# Side-chain swaps in a minibinder against a DUF5405 protein

The target is a DUF5405 domain-containing protein from Enterobacterales.

Target sequence: MAKTFNWVFINNWFAIAKCDDSSFILADIRMDKETKVNNYPVRAVYSNKLTLIADITNLCVKRGVYLKTITTPSELMRESHHFNELSQQALFQLDN

Starting binder: MDDINILMAAAQKAIDKNDIEKMKSLLKYIKKLAKELEERAPDSDDYDEIFRFSVLRQIIERLESTIKKLEKEKKQ

A model of the two together, with the target as the first chain:
């Protein structure tokens, strides 16, 4: 692979990196069973912060709903707030 | 003033009632709010503004998905 990125973790599921000065990469976090080394298959590329953070929050909420850790509207808003905080913190770390 | 808690509750109520017309009305309004915010502040540094956009997008997806599901069931 000719290209590597400095990944910042959102949580155990997703990571972000800068592609260039104005683009962000969102990737899954996948552990190779044999080597125990993480891989970061790219999910999407974004040109602005709002859509990046919105998509991360939505993906995490969808997973929480699927896993049954989010079942009520109150839980949905609380977890959306939590995932949004994690995403903004990761983006801040990426920008310094 | 757009309280995202009120919008989420209204969307959930329309979904619970399978009220496609109300869902479409809410969808149109919420899409307008999201579009205006993205045009005004695509790289916002305001935590509450960023969070508001995320919730608006989440409501849009839930409404669109539900409408699509219900209209597919109606056509079968």
């Amino acid at each position: 692979m000719a290209k590597t990125f400095n990944w910042v973790f959102i949580n155990n599921w997703f990571a972000i990196a800068k592609c260039d000065d104005s683009s962000f990469i969102l990737a899954d976090i996948r552990m190779d069973k044999e080597t125990k080394v993480n891989n970061y298959p790219v999910r999407a590329v974004y040109s602005n912060k709002l859509t990046l953070i919105a998509d991360i929050t939505n993906l995490c909420v969808k997973r929480g709903v699927y896993l049954k850790t989010i079942t009520t509207p109150s839980e949905l808003m609380r977890e959306s707030h939590h995932f949004n905080e994690l995403s903004q913190q990761a983006l801040f770390q990426l920008d310094n | 003033m757009d309280d995202i808690n009120i919008l989420m509750a209204a969307a959930q109520k329309a979904i619970d009632k399978n009220d496609i017309e109300k869902m479409k009305s809410l969808l149109k309004y919420i899409k307008k709010l999201a579009k205006e915010l993205e045009e005004r502040a695509p790289d916002s540094d305001d935590y509450d503004e960023i969070f508001r956009f995320s919730v608006l997008r989440q409501i849009i997806e839930r409404l669109e998905s539900t409408i699509k599901k219900l209209e597919k069931e109606k056509k079968q």

All structures and binding outcomes here are computational predictions, with no assay behind them.

## Round 1: Y47->M, F53->L, Q58->G

The predicted effect of Y47->M, F53->L and Q58->G in the binder's third helix is strongly unfavorable. In the parent, the best design so far, Y47 hydrogen-bonds to target H81, F53 rests on target L50, T51 and A54, and Q58 hydrogen-bonds to target S80. The variant finds no reliable pose, so we cannot tell which swap matters.

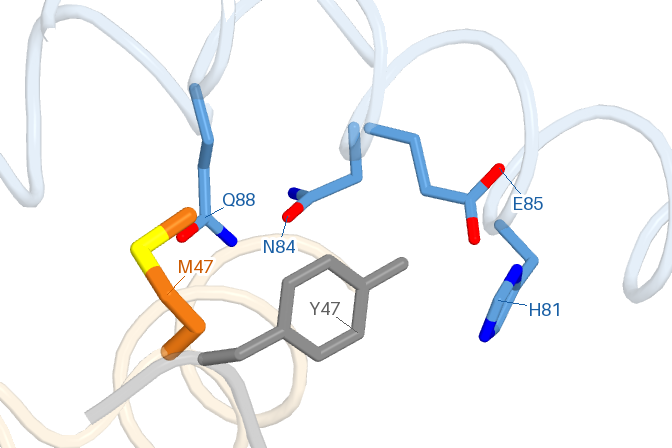
Y47->M laid onto the parent's pose near target H81, E85 and Q88, with the old side chain gray, the new one orange and target residues blue. Throughout, dashed lines are the polar contacts of just the one model drawn; the text follows the consensus of the predictions, so the two can differ.

## Round 2: Q58->G

The Q58->G variant is predicted to engage the target more strongly than the parent does. Glycine gives up the hydrogen bond to target S80, while the backbone of binder S54 gains one to target N58. Binder E61 loses its salt bridge to target K62, so the contacts hardly explain the gain; perhaps removing bulk lets the helix settle better. This becomes the parent.

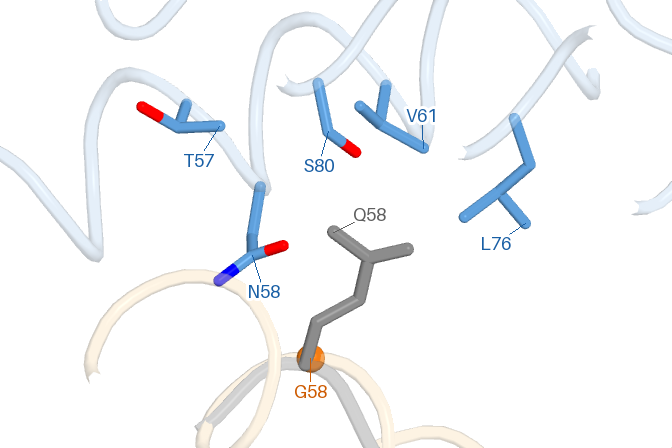
Q58->G beside target T57, N58, L76 and S80.

## Round 3: Y47->M, F51->Y

The binder takes Y47->M and F51->Y, and its modelled grip loosens. M47 still lies against target Q88. Y51 keeps target S80, H81 and N84 but loses M77, a hydrophobic partner well suited to phenylalanine. Either swap could be responsible, and the parent stays.

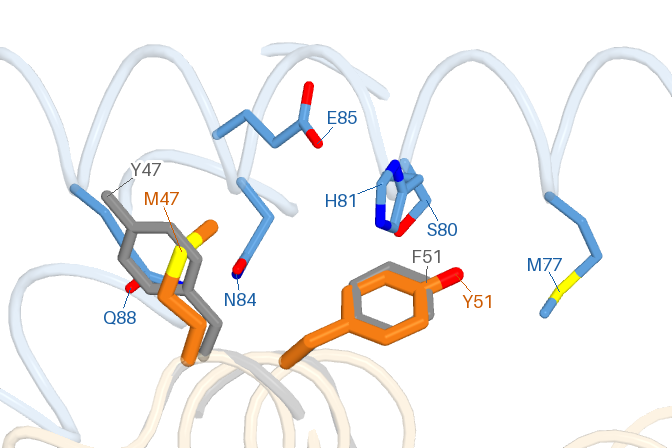
F51->Y and Y47->M near target M77, S80, H81 and Q88.

## Round 4: Y47->M, I59->F, R62->L

The computed binding call for Y47->M, I59->F and R62->L is a gain. The pose shifts, and M47 adds target L50 to its contacts. F59 reaches target P73 and L76, where isoleucine had no steady partner. L62 covers target T71, T72, P73 and L76, where arginine met only L76. The binder's first helix also closes on target P73 through M8, Q12 and I15. Burying this largely nonpolar patch probably helps, though no swap is isolated. All three carry forward.

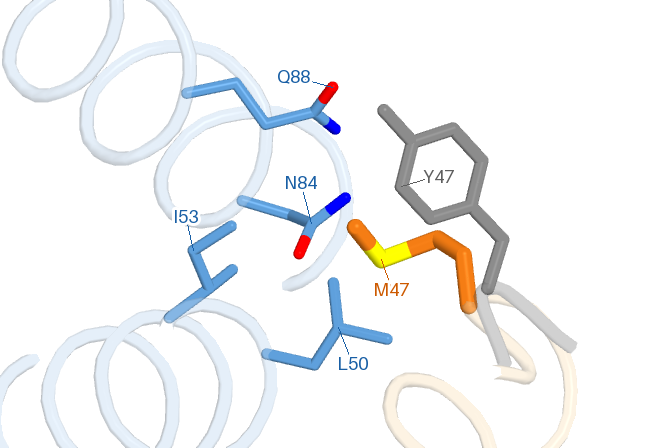
Y47->M near target L50, I53 and Q88, with the old binder laid onto the new pose.

## Round 5: L37->A, D46->S, I50->V

The expected effect of L37->A, D46->S and I50->V on affinity is beneficial. Binder position 37 has no steady target contact either way, loop position 46 still only grazes target L50, and the smaller V50 keeps target L50 and A54. Binder M47 picks up target I53, suggesting a snugger fit, but the contacts say little else. This is the new parent.

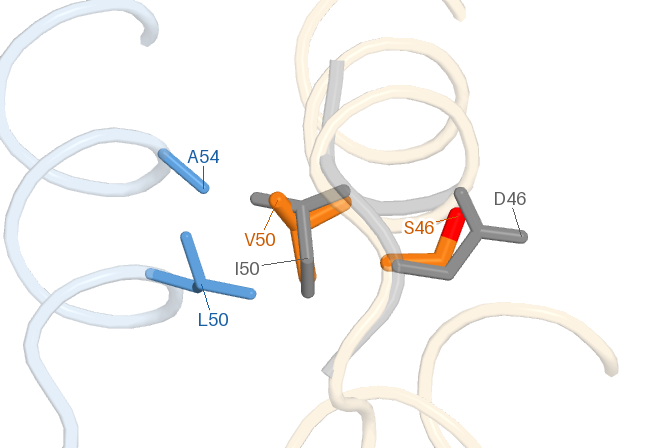
I50->V and D46->S beside target L50 and A54.

## Round 6: A11->I, F51->Y, L62->F

With A11->I, F51->Y and L62->F, the binder is predicted to hold the target far less firmly. No dependable pose emerges. In the parent, A11 skims target P73 and L62 fits against target T71, T72, P73 and L76, so enlarging both might crowd that patch. The set is dropped.

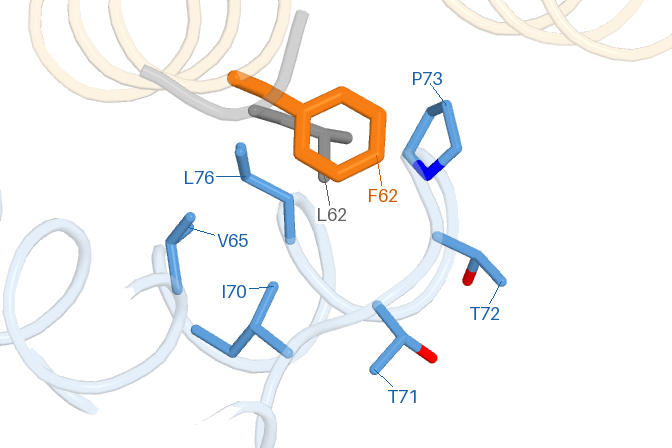
L62->F against target T71, T72, P73 and L76.

## Round 7: A11->F, A41->L, E61->D

Together, A11->F, A41->L and E61->D have essentially no predicted effect on binding. F11 packs against target P73, but binder F59 loses that same proline. L41 finds no steady partner, and D61 trades packing on target V65 for a salt bridge to target K62. These exchanges seem to cancel, and the parent stays.

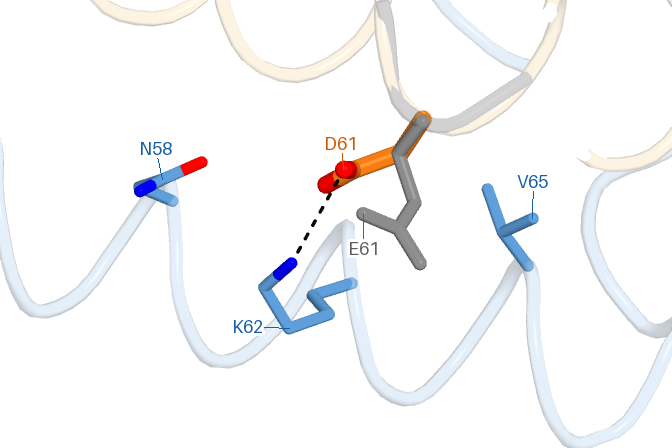
E61->D near target N58, K62 and V65.

## Round 8: S46->D, R57->E, L62->R

The variant with S46->D, R57->E and L62->R engages the target much more weakly in the model. It has no trustworthy pose. The parent's R57 forms a salt bridge with target D55, which glutamate would be expected to repel. The other swaps restore starting residues, one putting charge back beside target L76. None is kept.

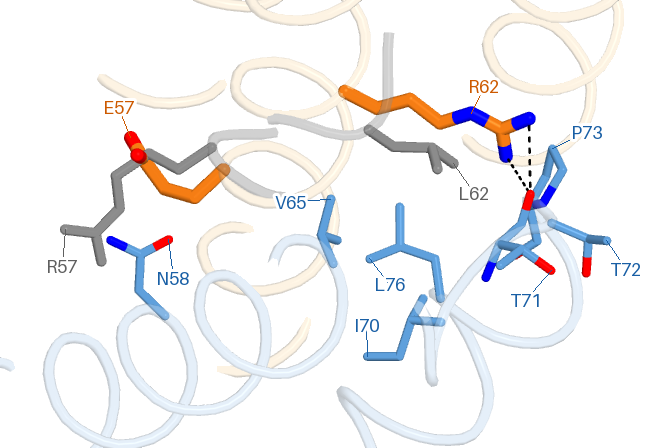
L62->R and R57->E with target N58, T71, P73 and L76.

## Round 9: S46->T, L62->M

S46->T and L62->M sharply loosen the binder's predicted grip. Both look conservative, yet no convincing pose is found. Binder S46 merely brushes target L50, so I suspect that methionine replaces leucine poorly around target P73. A branched threonine could also disturb the binder's loop. The parent stays.

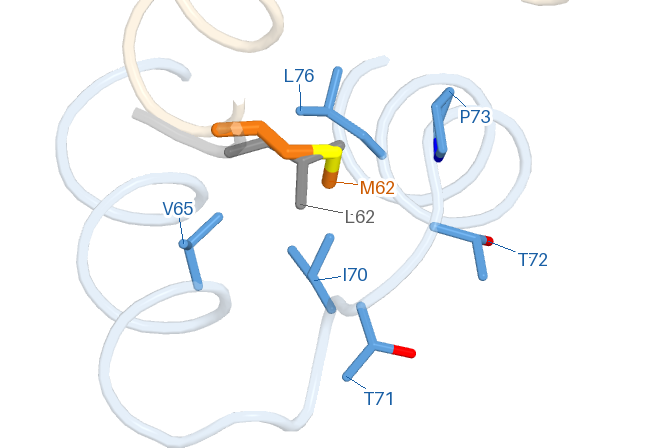
L62->M beside target T71, T72, P73 and L76.

## Round 10: S54->T, F59->L

For S54->T and F59->L, the computed call is little or no change. T54 keeps target T57 but loses serine's hydrogen bond to the backbone of target A54. L59 retains target L76 and lets go of P73 and M77. Binder F51 picks up target M77, which may compensate. Neither swap carries forward.

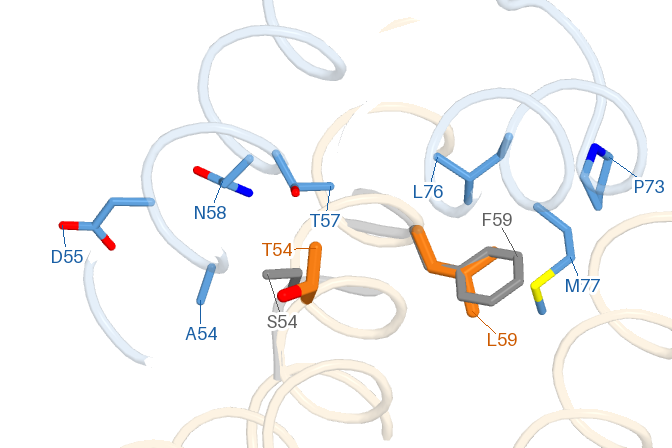
S54->T and F59->L near target A54, T57, P73, L76 and M77.

## Round 11: A41->L, K75->A

A41->L with K75->A is expected to benefit affinity. In the binder's second helix, alanine only grazed target N48 and T51, whereas L41 packs against target L50, a natural hydrophobic match. Binder position 75 has no steady contact either way. Elsewhere, binder M8 gains target S74 and binder A11 gains target P73. The leucine contact is a plausible cause, but the same swap made none in round 7, so context matters. Both swaps enter the parent.

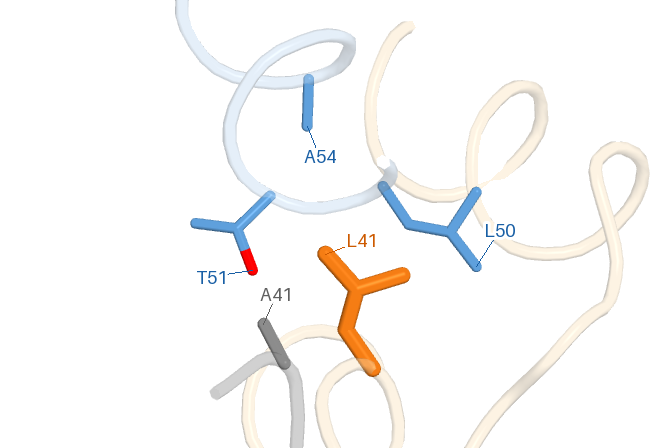
A41->L beside target L50, T51 and A54.

## Round 12: V55->A, E61->D

With V55->A and E61->D, the modelled binder holds the target less firmly. V55 packed against target M77, which alanine scarcely reaches, and binder L41 slips off target L50. D61 again forms a salt bridge with target K62, apparently too little to offset the lost hydrophobic packing. The parent stays.

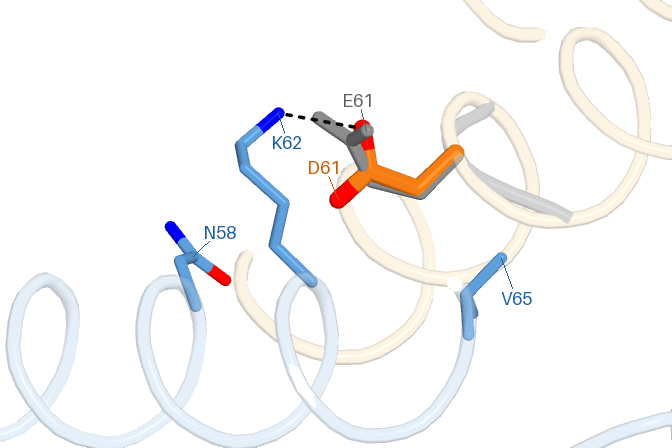
E61->D with target N58, K62 and V65.

## Round 13: F51->Y, E61->V

The predicted effect of F51->Y and E61->V is about neutral. Y51 keeps target S80 and H81, and exchanges packing on target M77 for a hydrogen bond to its backbone. V61 adds target V65 to the existing contact with target K62. Tyrosine can therefore be accommodated at binder position 51, at least in this pairing. The parent is retained.

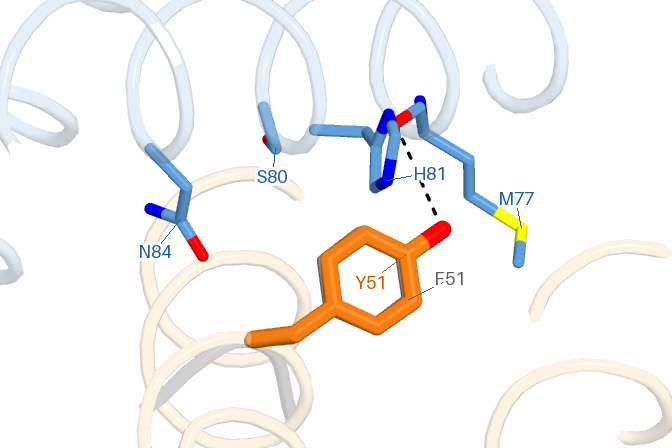
F51->Y among target M77, S80, H81 and N84.

## Round 14: M47->Q, R57->E, E61->F

The M47->Q, R57->E and E61->F variant is predicted to engage the target far less strongly than the parent. Q47 hydrogen-bonds to target Q88 and meets target L50, but leaves I53 and N84. E57 loses arginine's salt bridge to target D55 and its hydrogen bond to the backbone of target A54. F61 adds target V65. The charge reversal is my main suspect, since round 8 shares it, but it is never tested alone. All three are discarded.

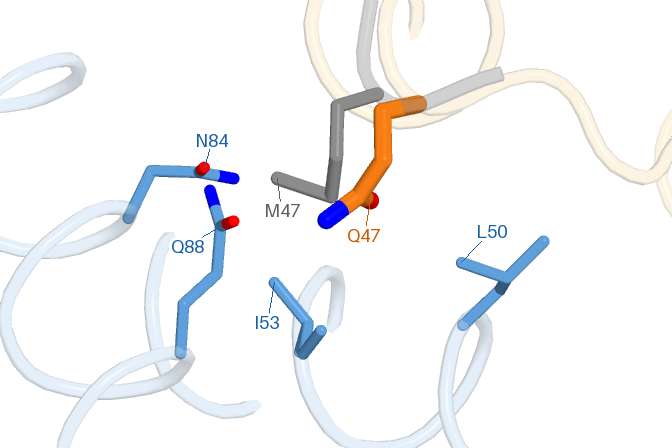
M47->Q near target L50, I53, N84 and Q88.

## Round 15: I30->V

Trimming the binder by I30->V loosens its computed grip. Neither residue has a steady target contact, yet binder M8, A11 and L41 lose target S74, P73 and L50, respectively. The effect is presumably indirect, perhaps through packing among the binder's own helices. I30 stays.

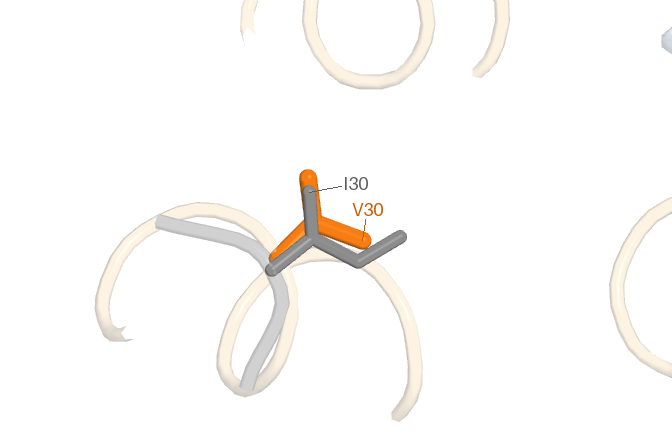
I30->V, with no target residue close enough to be drawn.

## Round 16: D45->E

The predicted binding call for D45->E is no real change. Both acids sit in the binder's loop and just brush target L50, so the extra length finds no partner. Binder A11 loses target P73 and binder F51 loses target M77, at no apparent cost. The parent stays.

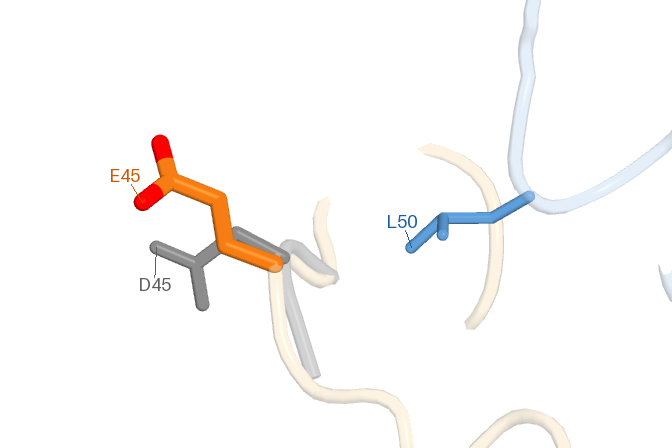
D45->E beside target L50.

## The resulting design

The best design is that of round 11, carrying L37->A, A41->L, D46->S, Y47->M, I50->V, Q58->G, I59->F, R62->L and K75->A. It is predicted to bind far better than the start, with a confidently modelled interface.

Final binder: MDDINILMAAAQKAIDKNDIEKMKSLLKYIKKLAKEAEERLPDSDSMDEVFRFSVLRGFIELLESTIKKLEKEKAQ

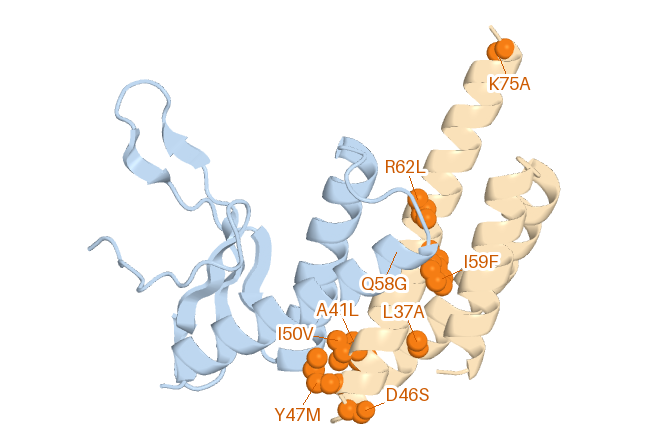
The whole final complex, with the target pale blue, the binder pale orange and side chains that differ from the start as orange spheres.

## What this target wants

The predictions favor hydrophobic cover over two patches. Target P73, L76 and M77 are covered by binder V55, F59 and L62, helped by I4, M8, A11, Q12 and I15 in the first helix. Target L50, I53 and A54 are covered by binder L41, M47, V50 and F53.

Between the patches, the models favor an aromatic ring at binder position 51 against target S80 and H81, a small polar residue at 54, arginine at 57 opposite target D55, and glycine over glutamine at 58. Glycine is the only gain traced to a single swap. Binder positions 45 and 61 appear more permissive.

The predictions argue against trimming binder I30 and, less directly, against an acid at 57, alanine at 55 or replacing L62. Those last warnings rest on combined swaps, although every variant that gives up L62 also loses a reliable pose.